# Fitting an antibody to selenium-dependent molybdenum hydroxylase 1

How can antibody loops grip a surface where greasy side chains lie among charges and exposed backbone? They must cover the nonpolar parts without stranding polar groups that would otherwise bond to water. That is the problem posed by this site on bacterial selenium-dependent molybdenum hydroxylase 1.

Target sequence: MIRFKLDGAPREYAGDPGGSLLRWLRDEAGVTGVKDGCSPQAACGCCTVEVGGKAVLSCVTSMSQVAGKDVATLESIPAPA

Starting antibody Fv: VH: EVQLLESGGGLVQPGGSLRLSCAASGLTISDYYMTWVRQAPGKGLEWVSGIGVFTLTRYYADSVKGRFTISRDNSKNTLYLQMNSLRAEDTAVYYCAKNDMGNYIYDYWGQGTLVTVSS VL: DIQMTQSPSSLSASVGDRVTITCRSSQGIYNNLAWYQQKPEKAPQSLIYAASNLKSGVPSRFSGSGSGTDFTLTISNLQPEDFATYYCQQQLSTPETFGGGTKVEIK

This is the structural model for those sequences.
């Protein structure tokens, strides 16, 4: 059981530790806007998130790499007014 | 080409203060997790502090918590480490380093700046 | 805190040798392990992330393996530029602790 936080909310993951963070965010957590940042997959439709303070590409990040960490999506971080 | 250049090291007495700077070129510092890692003379590496790329969450080793403050000035593309209440055991070369995008490893390091704390 | 125990602390080897360095964590870290190389008077340089993935530009004679608590760095066909100190680092949780280092010296 991998435990972490997503945008401040506690979450649990019981699947393969090598499972894709992007796939989990999109398919299980319903976070389909994760690719709205800038990325090499698309100009500004990237899979970038913050995990434990670090910018990572969710498409190549395993679920084991989020264990015990805070995952923050770019859309959850307030823009300046 | 990416360069990180530390400055601000020197000789200081116990209880004193120094501010280290890490000026970046060839990258935008606000896109990356930035960190300070130190190495006492003849010793191994010790992680000191990091700053969250988007949330700006500040992380510290217990040995420096309450005495050191990490900060970032995006307009100057520079990372800082304010070091207060310095002790002899803080004597080390201080490196700034950048985390690799998408991977958990520090892929660019500065040359380091020496801090010596002695009477 | 997660402690990282590296062994041996030093070793002597000849050009062409195969050397193996081990790193053990005090608790499970999955594959959250990085390896660095440091030459005297220089900053560390990245070698391997996620236990086994070579950084771009790192020669294929370097390899990493392991998961959980036990990890190895292997250098096959040791070259003159490989005489250096090697550090592992866990990146699961802060503080992101380093191993004590392994100095690889010319025999």
């Amino acid at each position: 059981m991998i435990r972490f936080k997503l945008d401040g909310a506690p979450r649990e993951y019981a699947g393969d530790p090598g499972g894709s963070l992007l796939r989990w965010l999109r398919d299980e957590a319903g976070v389909t806007g994760v690719k709205d940042g800038c990325s090499p997959q698309a100009a500004c439709g990237c899979c970038t998130v913050e995990v434990g303070g670090k910018a990572v590409l969710s498409c190549v990040t395993s679920m084991s790499q989020v264990a015990g960490k805070d995952v923050a999506t770019l859309e959850s971080i307030p823009a300046p007014a | 080409e990416v360069q990180l250049l530390e400055s601000g090291g020197g000789l200081v007495q116990p209880g004193g203060s120094l501010r280290l700077s890490c000026a970046a070129s060839g990258l935008t510092i606000s896109d990356y997790y930035m960190t300070w890692v130190r190495q006492a003379p003849g010793k191994g590496l010790e992680w000191v502090s990091g700053i969250g790329v988007f949330t700006l969450t500040r992380y510290y080793a217990d040995s420096v918590k309450g005495r050191f403050t990490i900060s970032r000035d995006n307009s100057k593309n520079t990372l800082y480490l304010q070091m207060n209440s310095l002790r002899a055991e803080d004597t080390a070369v201080y490196y700034c380093a950048k985390n690799d995008m998408g991977n958990y490893i520090y892929d660019y390091w500065g040359q380091g700046t020496l801090v010596t704390v002695s009477s | 805190d997660i402690q990282m125990t590296q062994s041996p602390s030093s070793l002597s080897a000849s050009v062409g040798d195969r050397v193996t360095i081990t790193c053990r964590s005090s608790q499970g870290i999955y594959n959250n392990l990085a390896w660095y190389q440091q030459k005297p008077e220089k900053a560390p340089q990245s070698l391997i992330y996620a236990a086994s993935n070579l950084k771009s530009g790192v020669p294929s004679r370097f390899s990493g393996s392991g998961s959980g608590t036990d990890f190895t760095l292997t250098i096959s066909n040791l070259q003159p530029e490989d005489f250096a100190t090697y550090y592992c680092q866990q990146q699961l949780s802060t503080p992101e602790t380093f191993g004590g280092g392994t100095k690889v010296e010319i025999k």

Numbering is sequential along each chain. Antibody residues are marked VH or VL, and unmarked residues belong to the target. All structures and binding effects here are computed rather than measured, and may be mistaken. Each step is compared with the incumbent, the best design so far.

## 1. VH Y104A

Is predicted binding stronger or weaker with VH Y104A? Neither; it is about equal, and the incumbent stays.

In CDR-H3, VH Tyr104 lies against Val51, Val56 and Lys69 and hydrogen-bonds to the Gln65 backbone. Alanine only grazes Lys54, so those contacts appear dispensable.

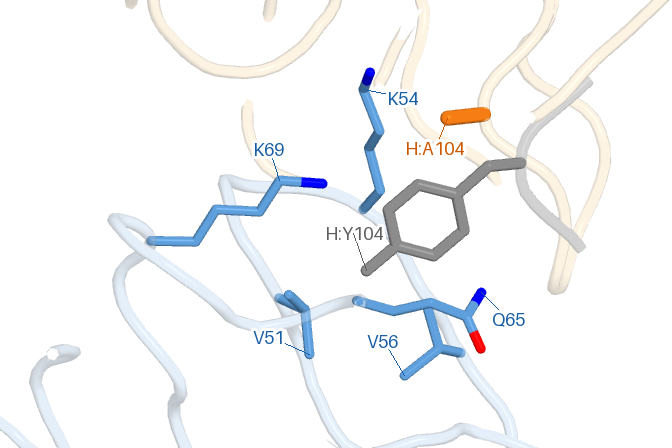
VH Y104A near Val51, Lys54, Val56, Gln65 and Lys69, with the old side chain gray, the new one orange and target residues blue. Dashes in these pictures mark polar contacts in a single prediction; only those that persist from model to model count as bonds in the text.

## 2. VH Y33N

If the incumbent acquires VH Y33N, which way is binding predicted to move? Downward, so the swap is dropped.

VH Tyr33 in CDR-H1 covers Gly53 and Lys54. With asparagine, the antibody has no reliable modelled placement. A short amide probably cannot replace a broad ring over glycine and lysine's hydrocarbon stem.

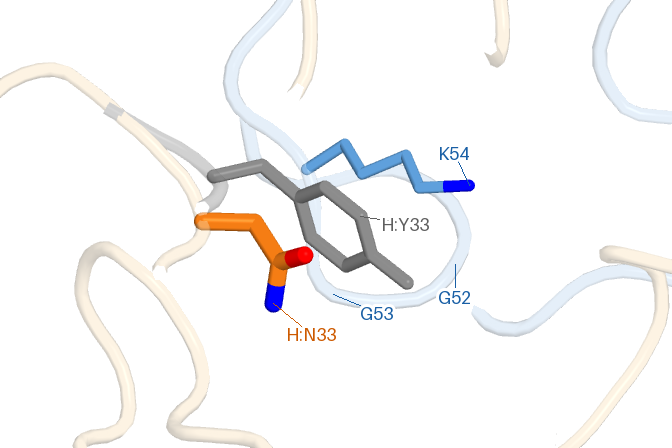
VH Y33N beside Gly52, Gly53 and Lys54.

## 3. VL L92F

Does VL L92F sacrifice binding strength? No, predicted strength improves, and this becomes the incumbent.

In CDR-L3, VL Leu92 merely brushes Ala67 and Lys69, whereas the phenylalanine variant makes a backbone hydrogen bond to Lys69. VH Tyr59 gains contacts at Gly52 and Gly53, while VH Asn99 and VH Tyr104 lose some. The ring may help by reseating the interface.

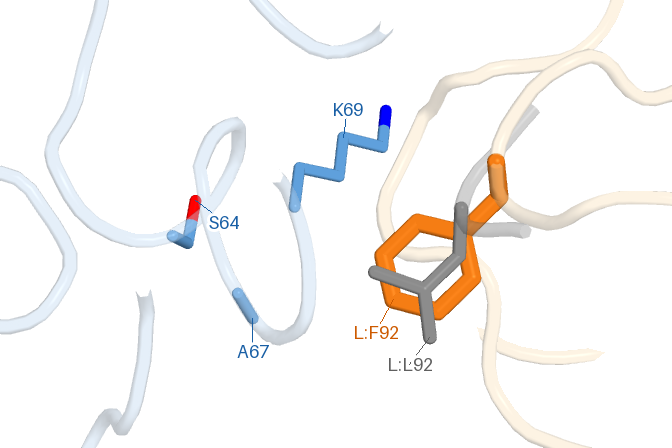
VL L92F with Ser64, Ala67 and Lys69.

## 4. VH F54R

Is VH F54R predicted to harm or help the complex? It is very harmful, and is discarded.

VH Phe54 in CDR-H2 nestles among Thr48, Glu50, Ala55, Leu74 and Ile77, its backbone bonding to Glu50. Arginine leaves the docking uncertain. Despite the nearby glutamate, this largely nonpolar patch probably suits a charge poorly.

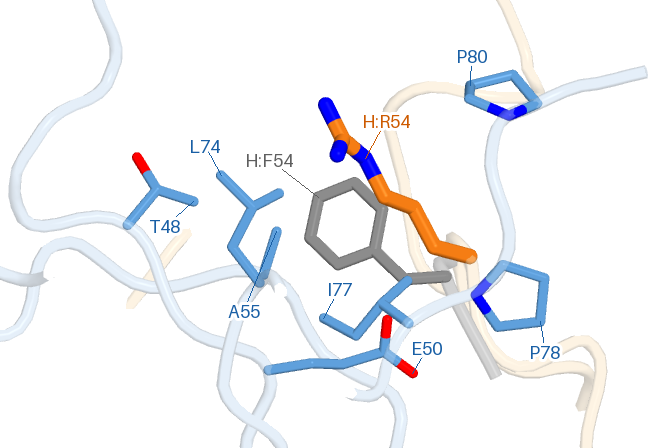
VH F54R amid Thr48, Glu50, Ala55, Leu74, Ile77, Pro78 and Pro80.

## 5. VH N99F, VL Y30W and VL N32Q

Is combining VH N99F, VL Y30W and VL N32Q a predicted gain, a loss or neutral? A gain, and all three are carried forward.

VH Phe99 rests on Lys54, which asparagine hardly reached. In CDR-L1, VL Trp30 extends the tyrosine's contact with Ser64 to Met1, Ile2, Pro17 and Ala67. VL Gln32, longer than the asparagine that skimmed Lys69, hydrogen-bonds to that lysine and to the backbone of Ser64, Gln65 and Ala67.

VH Met101 also gains a backbone pairing with Leu57, while CDR-H2 sheds some packing. Greater reach plausibly helps, but no single swap can be credited.

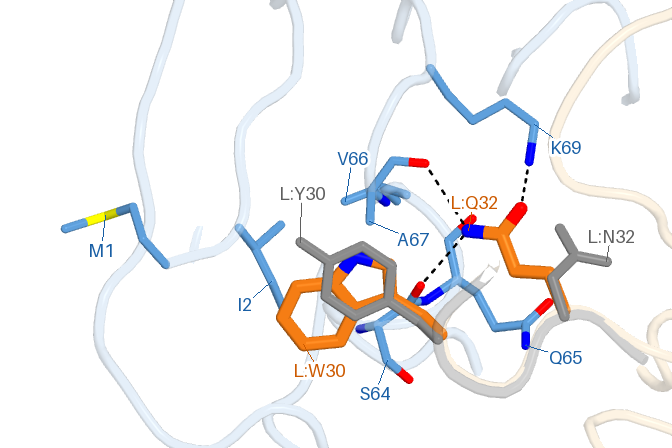
VL Y30W and VL N32Q near Met1, Ile2, Ser64, Gln65, Val66, Ala67 and Lys69, with the old binder laid onto the new pose.

## 6. VH G102V

Should I expect VH G102V to boost binding? No, expect essentially no change; the incumbent stands.

VH Gly102 in CDR-H3 just touches Val60, while valine leans on Leu57. The nonpolar contact looks suitable but brings no clear benefit alone.

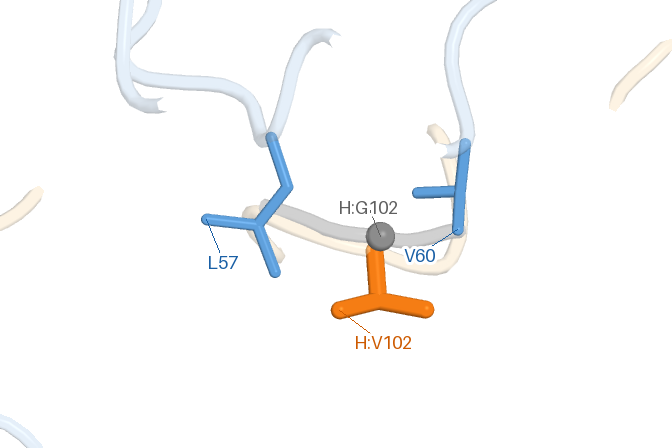
VH G102V next to Leu57 and Val60.

## 7. VH Y33D, VH Y104T and VL W30R

Is predicted binding stronger or weaker with VH Y33D, VH Y104T and VL W30R? Much weaker, so none is kept.

The rings covering Gly53 and Lys54 (VH Tyr33), Val56, Thr61 and Gln65 (VH Tyr104), and the patch around Ile2 (VL Trp30) all go, and no convincing complex emerges. Steps 1 and 2 make VH 33 more suspect than VH 104, though charge at VL 30 may also hurt.

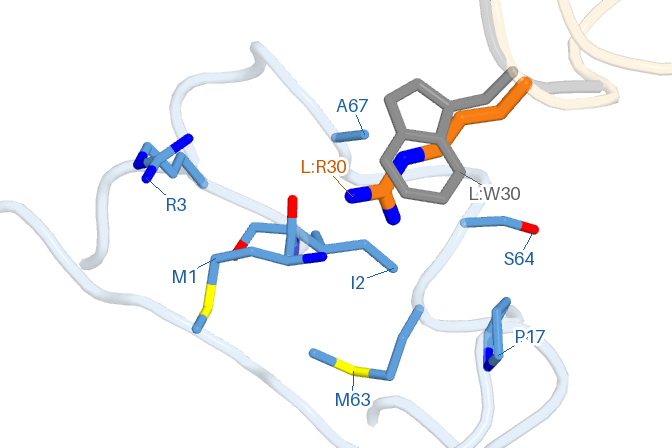
VL W30R near Met1, Ile2, Arg3, Pro17, Met63, Ser64 and Ala67, with the variant laid onto the earlier design's pose.

## 8. VH D31E, VH M101S and VL Q32L

Suppose the incumbent takes on VH D31E, VH M101S and VL Q32L: where does predicted binding go? Sharply downward, and the set is rejected.

VH Ser101 hydrogen-bonds to the Ala55 backbone but forfeits methionine's packing on Ala55, Val56 and Leu57, and the backbone pairing with Leu57. VL Leu32 still touches Gln65, but its hydrocarbon cannot make glutamine's hydrogen bonds. Either loss could matter more than VH 31, in CDR-H1, giving up a faint touch on Ala55.

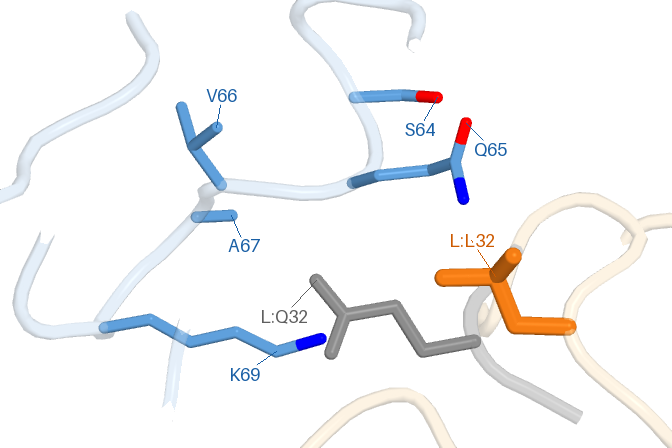
VL Q32L with Ser64, Gln65, Val66, Ala67 and Lys69.

## 9. VH Y104M, VL W30Y and VL F92L

Do VH Y104M, VL W30Y and VL F92L together sacrifice strength? Yes, predicted binding weakens, and the incumbent remains.

VH Met104 keeps Val56 and Gln65 but loses Thr61. VL Tyr30 covers only Ala67, and VL Leu92 scarcely reaches Ala67 and Gly68, where phenylalanine now packs. Given steps 1 and 3, the smaller VL side chains are the likelier cause.

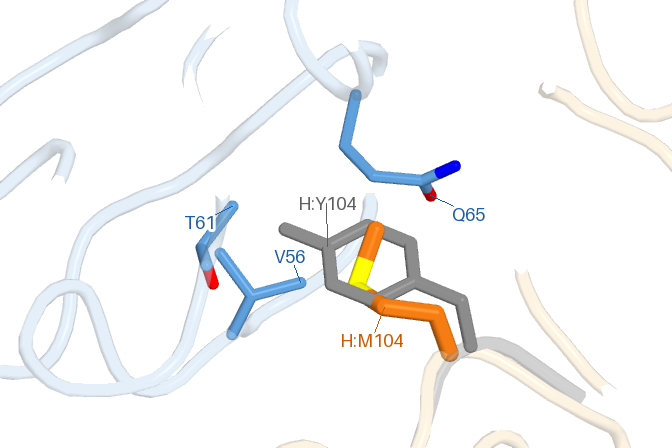
VH Y104M beside Val56, Thr61 and Gln65.

## 10. VH G102V, VH Y104P and VL N31D

Are VH G102V, VH Y104P and VL N31D jointly harmful or helpful? Helpful, by prediction, and they form the new incumbent.

VH Val102 now meets both Leu57 and Val60, while VH Pro104 retains only the Gln65 contact. In CDR-L1, VL Asp31 keeps asparagine's hydrogen bonds to Ser64 and Gln65 and adds a backbone bond to Gln65. VH Met101 also reaches Thr48.

Valine alone was neutral, so the gain presumably needs at least one companion swap. Proline may stiffen CDR-H3, but that effect is not isolated.

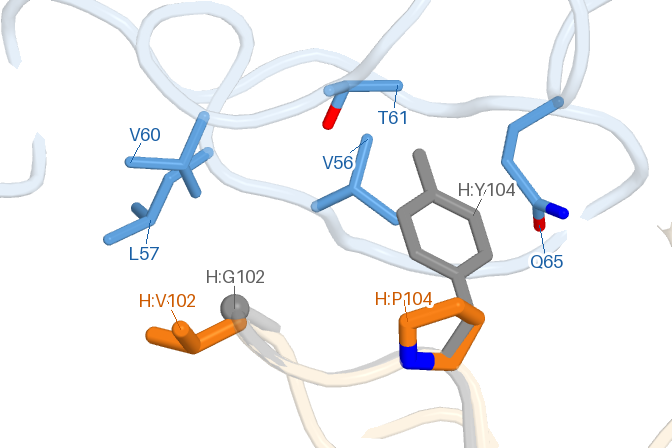
VH Y104P and VH G102V with Val56, Leu57, Val60, Thr61 and Gln65.

## 11. VH G52Y, VH M101E and VL F92W

How would you label VH G52Y, VH M101E and VL F92W together: gain, loss or neutral? A large predicted loss, so all are dropped.

The model finds no dependable binding position, leaving the cause open. Tyrosine could crowd CDR-H2 where VH Gly52 skirts Glu50 and Gly53. Glutamate brings charge to VH Met101's mostly nonpolar seat, and tryptophan may overfill the space by Ala67 and Gly68.

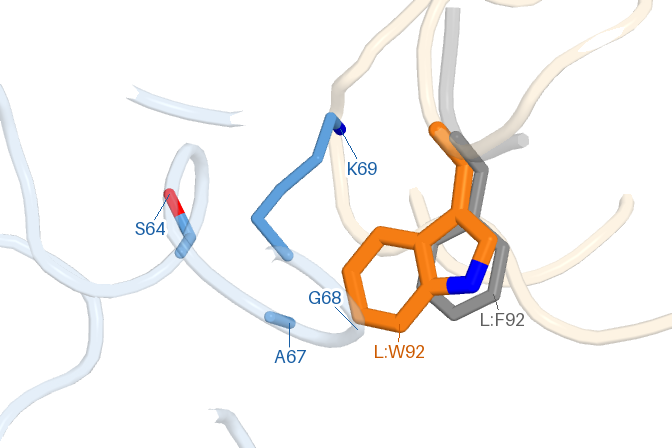
VL F92W near Ser64, Ala67, Gly68 and Lys69, with the variant laid onto the earlier design's pose.

## 12. VH M101L

Is a boost in binding to be expected from VH M101L? No, the prediction is about level, and methionine stays.

Leucine loses Thr48 but preserves the packing on Ala55 and Leu57 and the backbone pairing. This CDR-H3 position apparently accepts another hydrophobe of similar size.

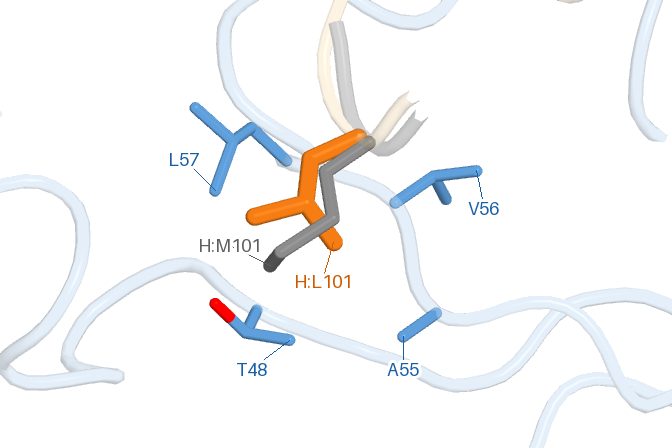
VH M101L with Thr48, Ala55, Val56 and Leu57.

## 13. VH F99I, VH D100G and VH Y106L

Which word fits predicted binding with VH F99I, VH D100G and VH Y106L, stronger or weaker? Weaker; the incumbent holds.

Within CDR-H3, VH 99 still packs on Lys54 and VH 100 still grazes Ala55. VH 106 loses its slight touch on Lys54, and VH Pro104 leaves Gln65. These modest changes hardly explain the decline; glycine might loosen the loop.

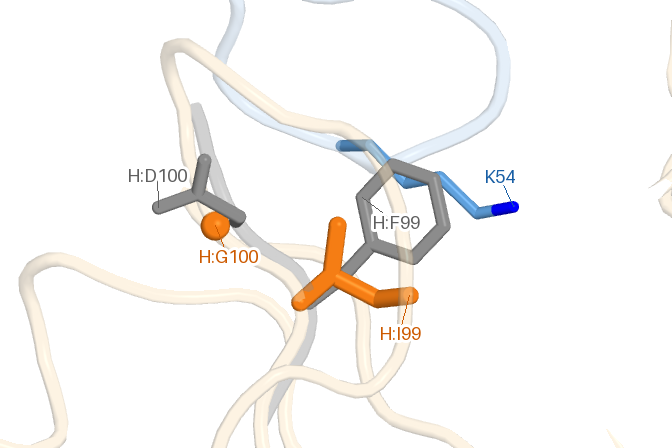
VH F99I and VH D100G near Lys54.

## 14. VH Y106F

If VH Y106F enters the incumbent, which way does binding move? Probably nowhere; the prediction is flat, and tyrosine stays.

Either ring only brushes Lys54, so the hydroxyl seems to contribute little.

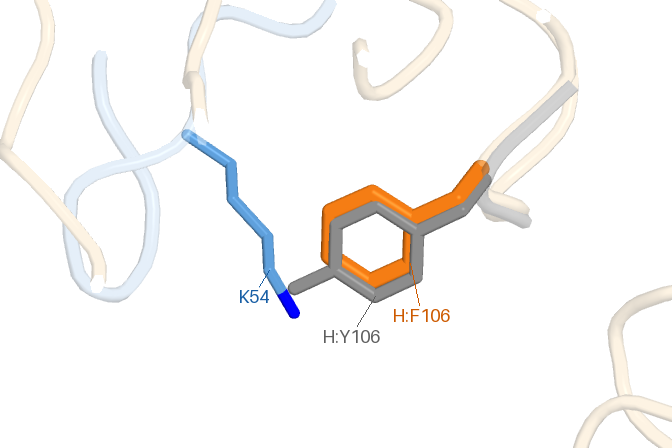
VH Y106F beside Lys54.

## 15. VH F99N, VL Q32N and VL F92L

Is strength sacrificed by VH F99N, VL Q32N and VL F92L? Yes, predicted binding falls steeply, and these reversions are rejected.

VH Asn99 still contacts Lys54, but VL Asn32 keeps only the bond to the Ser64 backbone, and VL Leu92 holds Ala67 without Gly68. VL Asp31's backbone bond and VH Pro104's packing at Gln65 also disappear. Shorter VL side chains plausibly unravel this network, although the swaps are not separated.

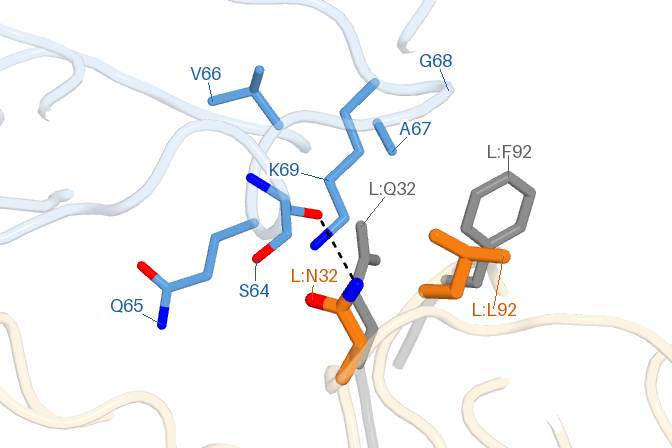
VL Q32N and VL F92L with Ser64, Gln65, Val66, Ala67, Gly68 and Lys69.

## What the target wants

The best design comes from step 10 and carries VH N99F, G102V and Y104P with VL Y30W, N31D, N32Q and L92F. Its interface is modelled with confidence, and its predicted binding is far better than the starting antibody's.

Final sequence: VH: EVQLLESGGGLVQPGGSLRLSCAASGLTISDYYMTWVRQAPGKGLEWVSGIGVFTLTRYYADSVKGRFTISRDNSKNTLYLQMNSLRAEDTAVYYCAKFDMVNPIYDYWGQGTLVTVSS VL: DIQMTQSPSSLSASVGDRVTITCRSSQGIWDQLAWYQQKPEKAPQSLIYAASNLKSGVPSRFSGSGSGTDFTLTISNLQPEDFATYYCQQQFSTPETFGGGTKVEIK

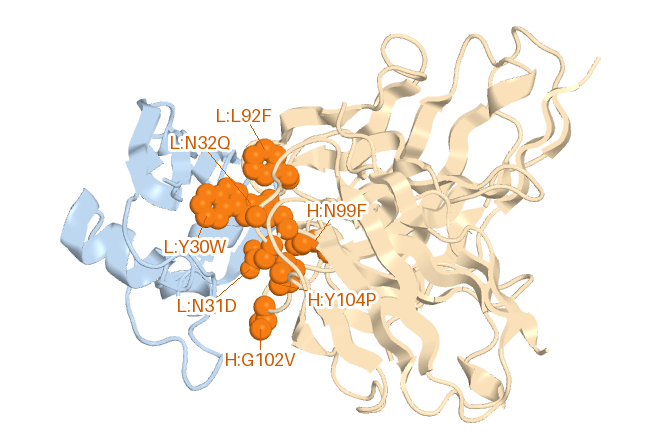
The final complex, with the target pale blue, the binder pale orange and side chains that differ from the start as orange spheres.

The predictions favor aromatic rings at VH 33 over Gly53 and Lys54, at VH 54 against Leu74 and Ile77, and at VL 92 beside Ala67 and Gly68. With evidence only from combined swaps, they also favor VL Trp30 near Ile2, VH Phe99 on Lys54, and hydrogen bonds from VL Asp31 and the long amide of VL Gln32 to the Ser64–Lys69 stretch.

Methionine or leucine suits VH 101 against Leu57, while VH 104 needs no ring. The bonds from VH Thr55 to Glu50 and the salt bridge from VL Glu96 to Lys54 persist, but are untested.

The predictions discourage short polar residues at VH 33 and arginine at VH 54. More tentatively, they warn against charge at VL 30, serine or glutamate at VH 101, bulk at VH 52, and a shorter or nonpolar side chain at VL 32.